The target was rat C-C motif chemokine 20: SNFDCCLTYTKNVYHHARNFVGFTTQMADEACDINAIIFHLKSKRSVCADPKQIWVKRILHLLSLRTKKM

The starting antibody Fv, numbered sequentially along each chain, was: VH: QVQLVQSGAEVKKPGASVKVSCKAFGYTSDYYLSHWVRQAPGQGLEWVGWILISKGSTRYAQKFQGRVTMTRDTSISTAYMELSRLRSDDTAVYYCARKNATEHVGEISWGQGTMVTVSS VL: DIQMTQSPSSVSASVGDRVTIACQASQYTSKVLNWYQQRPGKAPQLLIYAADVLESGVPSRFSGSGSGTDFTLTINSLQPEDFATYYCQQSYRSLLTFGGGTKLEIK

Every structure and outcome described here was computed, and none was measured.

The first mutant, light Ser30→Tyr, probably made no real difference to predicted affinity. Neither it nor the starting design could be placed reliably on the target, so no contacts were available to explain the result. The starting design remained the parent sequence.

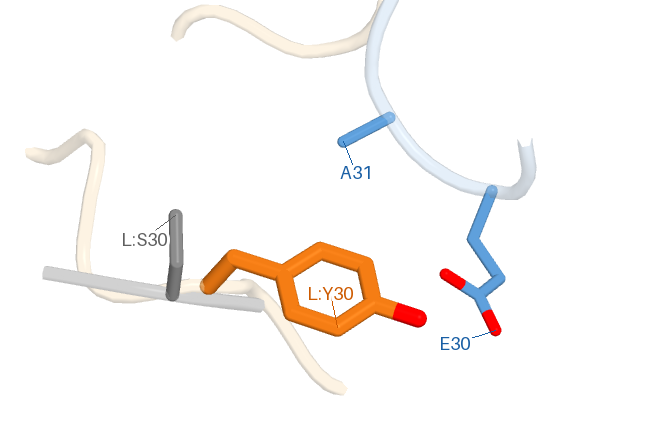
Light Ser30→Tyr is shown with target Glu30 and Ala31, the old binder laid onto the new pose (old side chain gray, new side chain orange, target residues blue). Only one of the repeated predictions is pictured each time, with dashes for its possible hydrogen bonds; a bond that most other predictions lack is treated as absent in the text.

The mutant combining heavy Tyr31→Asp with light Thr29→Asn was predicted to bind more avidly than the parent sequence. A defined pose emerged, in which heavy Asp31 of CDR-H1 formed a salt bridge with target Lys11, while light Asn29 of CDR-L1 made no consistent contact. Charge pairing was a plausible cause, though neither change was tested alone. Both were carried forward.

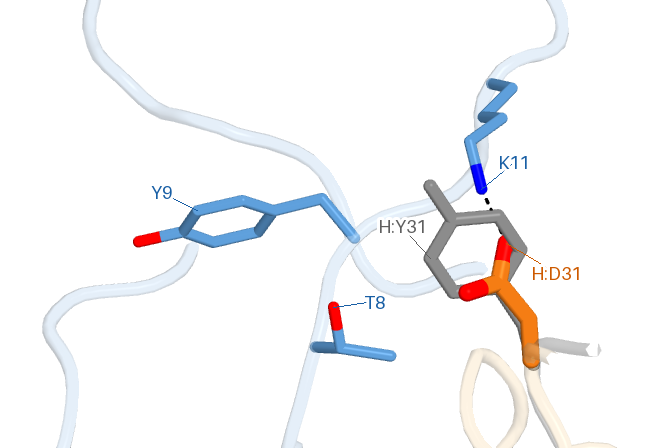
Heavy Tyr31→Asp is shown with target Thr8, Tyr9 and Lys11.

Heavy Leu52→Arg and heavy Lys99→Glu were examined together, and modelled binding was diminished. In CDR-H2, Leu52 had only grazed target Leu7, whereas arginine hydrogen-bonded to that residue's backbone and to target Thr8. In CDR-H3, Glu99 gained contact with target Asn2, but heavy His104 lost its packing against target Asp4 and Ile38. The new polar contacts may not have repaid that loss, and the pair was dropped.

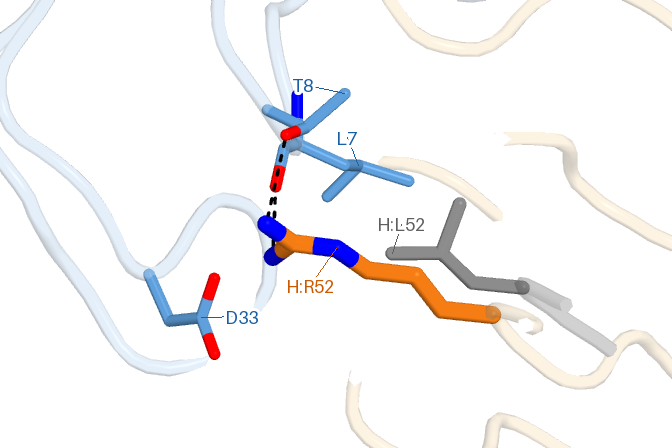
Heavy Leu52→Arg is shown with target Leu7, Thr8 and Asp33.

With light Arg93→Ser and light Ser94→Gly, predicted affinity fell below that of the parent sequence. Both original CDR-L3 residues had hydrogen-bonded through their backbones to target Asp4. Those bonds disappeared, although Ser93 bonded to the backbone of target Ala31 and heavy Lys99 formed a salt bridge with target Asp4. A more flexible loop may have presented its backbone less well. Neither change was kept.

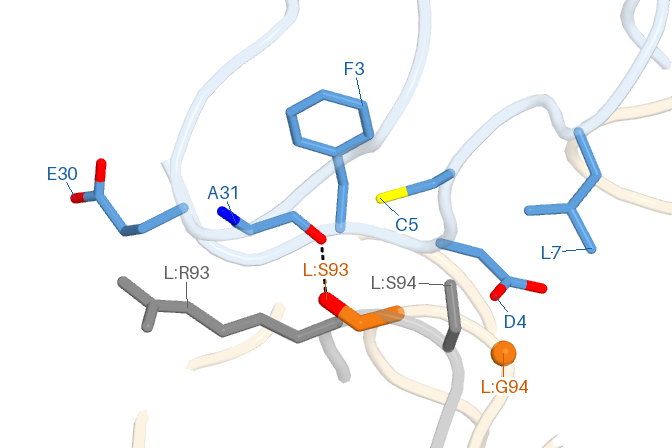
Light Arg93→Ser and Ser94→Gly are shown with target Phe3, Asp4, Cys5, Leu7, Glu30 and Ala31.

Heavy Ala101→Arg read as a large loss in predicted affinity. The CDR-H3 alanine had lightly touched target Leu7 and Thr8, and with arginine the complex could no longer be modelled reliably. A site that accommodated a methyl group probably lacked room for a long, charged side chain. Alanine stayed.

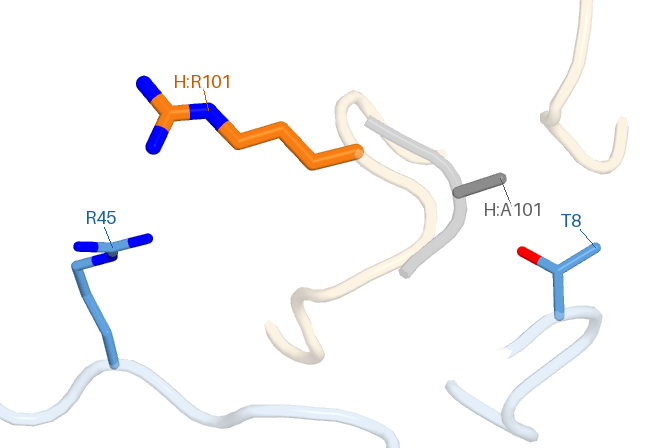
Heavy Ala101→Arg is shown with target Thr8 and Arg45.

The heavy Thr102→Leu mutant was expected to bind less avidly than the parent sequence. This CDR-H3 threonine had rested against target Thr8, Tyr9 and Thr10 and shared a main-chain hydrogen bond with target Cys48. Leucine preserved all but the Thr8 contact, and the result suggested that a compact side chain better suited this polar loop. Threonine was retained.

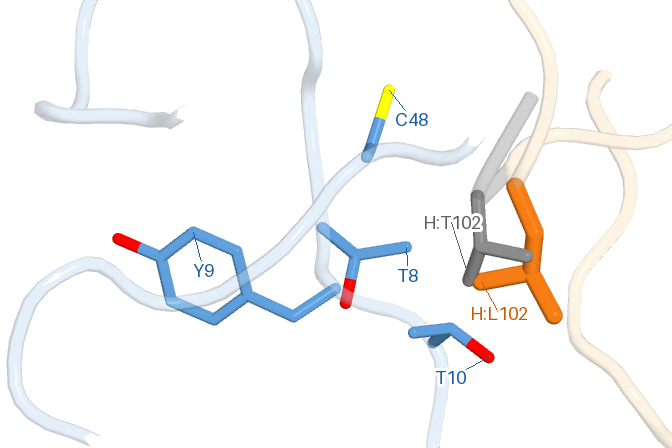
Heavy Thr102→Leu is shown with target Thr8, Tyr9, Thr10 and Cys48.

When light Val32→Ser was examined, computed binding was greatly enhanced. The CDR-L1 valine had brushed target Asn2 and Phe3, while serine made no lasting contact. Elsewhere, light Arg93 gained a salt bridge with target Asp29, and light Glu55 lost one with target Arg45. The benefit therefore seemed indirect: a smaller, polar residue may have let the target's N-terminal segment settle more comfortably. This mutant became the parent sequence.

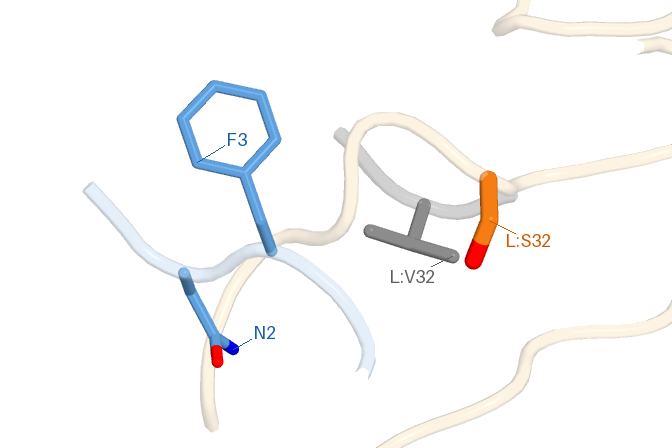
Light Val32→Ser is shown with target Asn2 and Phe3.

For light Asn29→Ile with light Arg93→Asn, predicted affinity was sharply diminished. Light Asn29 had by now been hydrogen-bonding through its backbone to target Asn2, and light Arg93 had engaged target Asp4, Asp29, Ala31 and Cys32. Neither replacement held a contact, and light Ser94 also released target Asp4. Asparagine lacks the reach and charge of arginine, which probably contributed. The pair was discarded.

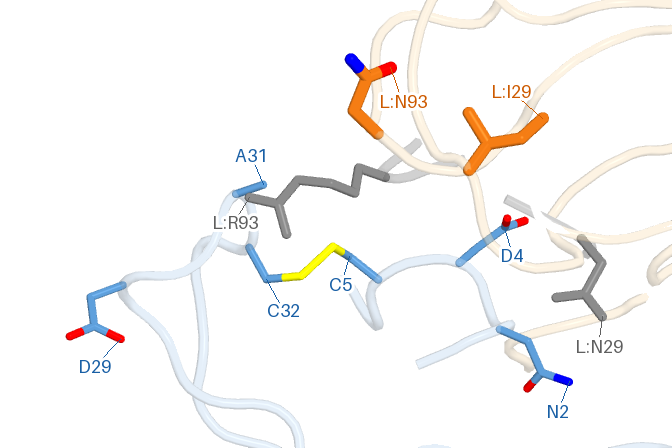
Light Arg93→Asn and Asn29→Ile are shown with target Asn2, Asp4, Cys5, Asp29, Ala31 and Cys32.

The verdict on heavy Lys55→Leu with light Asn29→Ser was a large loss in predicted affinity. Leucine could not replace the CDR-H2 lysine's hydrogen bond to the backbone of target Leu7. Serine exchanged the bond to target Asn2 for a glancing contact with target Phe3, and light Arg93 lost its polar links to target Asp4 and Asp29. Either change could have been responsible, and neither was kept.

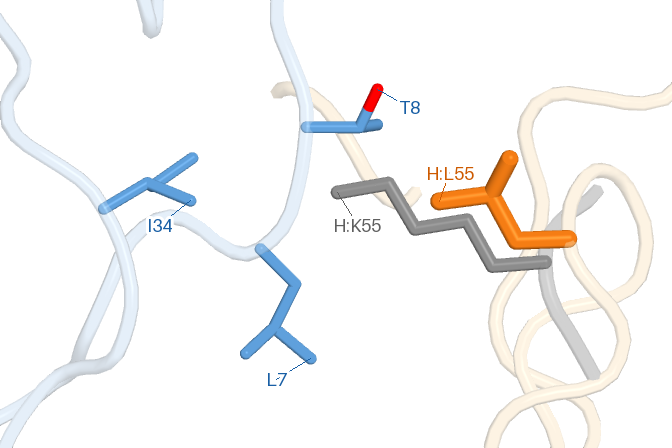
Heavy Lys55→Leu is shown with target Leu7, Thr8 and Ile34.

The mutant carrying light Tyr28→Asn and light Asn29→Leu was predicted to bind far less avidly than the parent sequence. Both CDR-L1 positions left target Asn2 and merely skimmed target Phe3. The pose shifted, adding CDR-H3 hydrogen bonds to target Ser46 but breaking links from heavy Lys55, light Asp52 and light Arg93 to target Leu7, Lys44 and Asp4, respectively. The original pair, which may have helped orient the antibody, was retained.

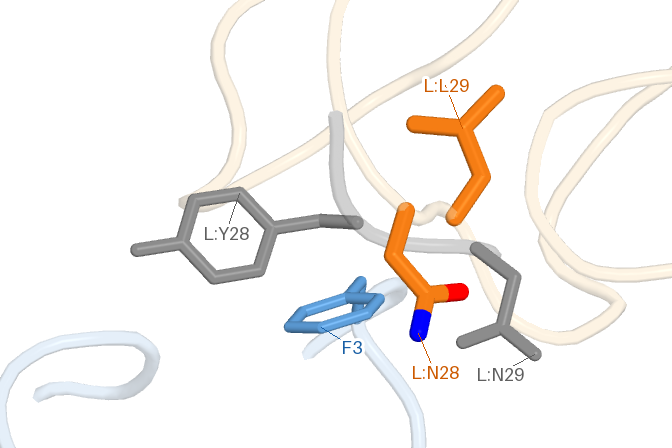
Light Tyr28→Asn and Asn29→Leu are shown with target Phe3, the old binder laid onto the new pose.

Light Asn29→Ile was next examined with light Leu95→His, and modelled binding was greatly diminished. Asn29 had bonded to target Asn2, while Leu95 of CDR-L3 had no regular target contact. The mutant yielded no dependable pose, so contacts could not apportion the loss. The parent sequence stood.

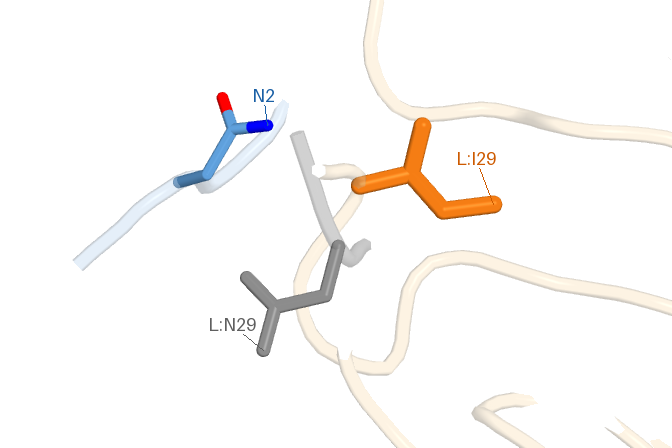
Light Asn29→Ile is shown with target Asn2, the mutant laid onto the earlier design's pose.

With heavy Val105→Gly and light Lys31→Trp, predicted affinity improved over the parent sequence. Before and after, the CDR-H3 position only grazed target Arg45 and the CDR-L1 position only grazed target Asn2, so the local contacts did not explain the gain. A new hydrogen bond from light framework Tyr49 to the backbone of target Ser43 suggested a subtle readjustment. Both changes were carried forward.

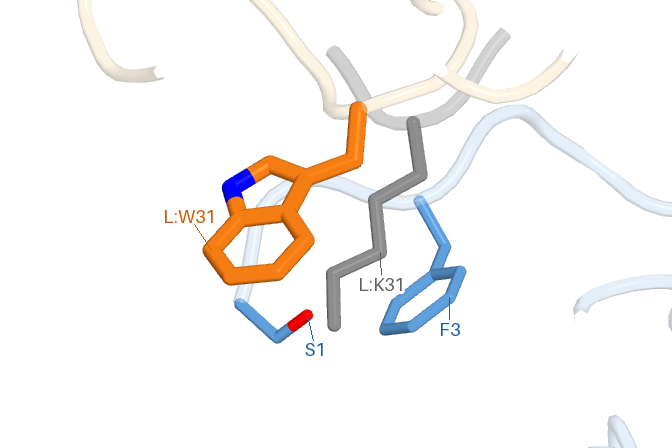
Light Lys31→Trp is shown with target Ser1 and Phe3.

Heavy Ile53→Leu with light Asn29→Ile read as a loss in predicted affinity. Heavy position 53, in CDR-H2, had no persistent target contact in either form, and light position 29 lost its now faint contact with target Asn2. Light Ser91 gained a hydrogen bond to target Asp4 as light Ser94 lost one. These exchanges pointed to no clear cause, and the pair was dropped.

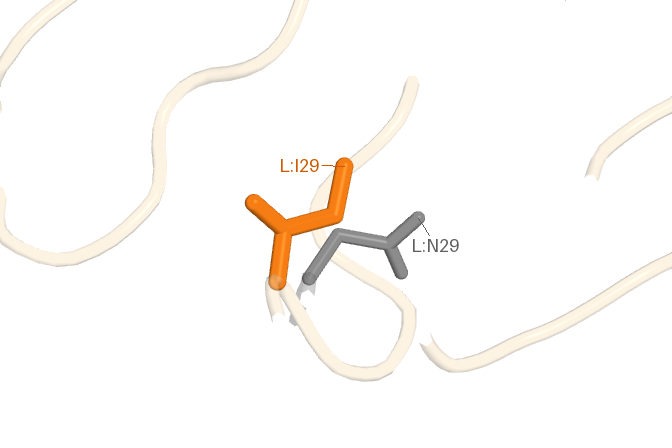
Light Asn29→Ile is shown, with no target residue near enough to be drawn.

The heavy Glu103→His mutant was expected to bind about as well as the parent sequence. The CDR-H3 glutamate had lain loosely along the target strand from Arg45 to Cys48. Histidine nestled against target Val47 and its loop neighbours gained contacts, yet the added contact brought no evident advantage. Glutamate stayed.

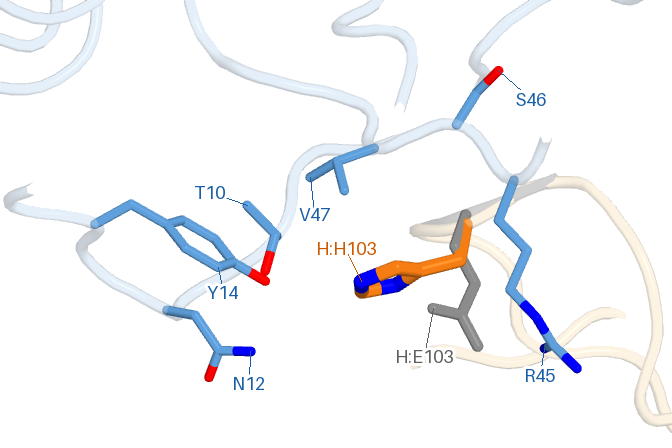
Heavy Glu103→His is shown with target Thr10, Asn12, Tyr14, Arg45, Ser46 and Val47.

When heavy Thr102→Pro and light Arg93→Asn were examined, computed binding was severely diminished, and no reliable pose remained. Proline restricts the backbone and has no amide hydrogen, so it may have disrupted the main-chain pairing with target Cys48. Asparagine, for its part, could not form the salt bridge to target Asp29. Their effects were not separable, and neither was adopted.

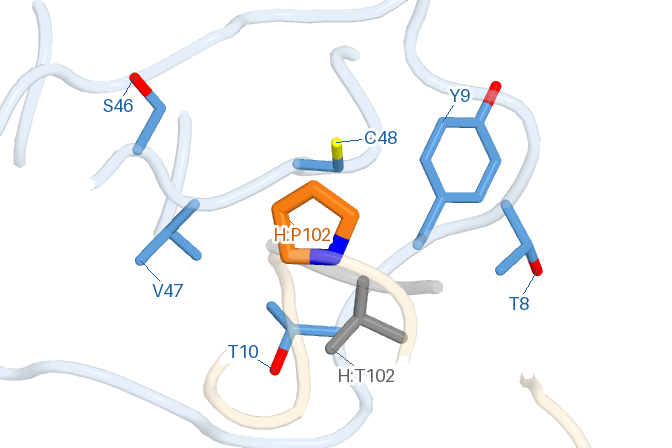
Heavy Thr102→Pro is shown with target Thr8 to Thr10 and Ser46 to Cys48, the mutant laid onto the earlier design's pose.

The best design overall carried heavy Tyr31→Asp and Val105→Gly with light Thr29→Asn, Lys31→Trp and Val32→Ser. It ranked far above the start, with a confidently predicted interface, and its sequence was: VH: QVQLVQSGAEVKKPGASVKVSCKAFGYTSDDYLSHWVRQAPGQGLEWVGWILISKGSTRYAQKFQGRVTMTRDTSISTAYMELSRLRSDDTAVYYCARKNATEHGGEISWGQGTMVTVSS VL: DIQMTQSPSSVSASVGDRVTIACQASQYNSWSLNWYQQRPGKAPQLLIYAADVLESGVPSRFSGSGSGTDFTLTINSLQPEDFATYYCQQSYRSLLTFGGGTKLEIK

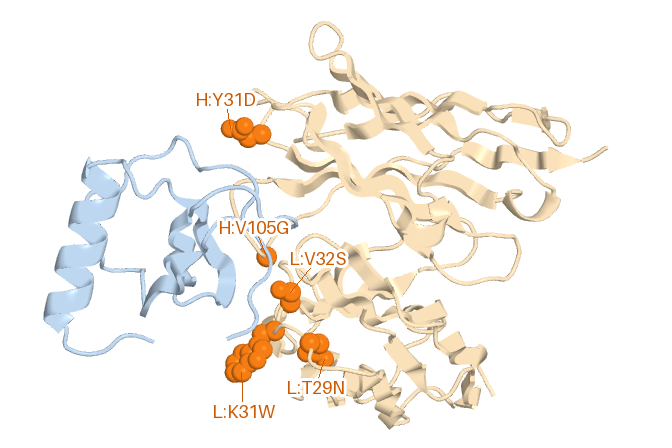
The final complex is shown with the target pale blue, the binder pale orange and the side chains that differ from the start as orange spheres.

The predictions favored a binder that paired its CDR-H3 backbone with the target's strand, through heavy Thr102 at target Cys48 and heavy His104 at target Ser46. They favored hydrophobic side chains around target Leu7, supplied by heavy Leu33, Trp50 and Leu52, with heavy Lys55 donating a hydrogen bond to its backbone. Light Ser91, Arg93 and Ser94 held target Asp4, while light Tyr49, Ala50 and Val53 covered target Ser43 to Arg45. Complementary charges completed the interface: heavy Asp31 for target Lys11, light Asp52 for target Lys44, and light Arg93 for target Asp29.

Single changes gave the clearest guidance, favoring alanine over arginine at heavy 101, threonine over leucine at heavy 102, and serine over valine at light 32, in each case the smaller residue. The predictions also argued against replacing light Asn29 or Arg93, since every mutant that did so fared worse, although each carried a second change that may have shared the cost.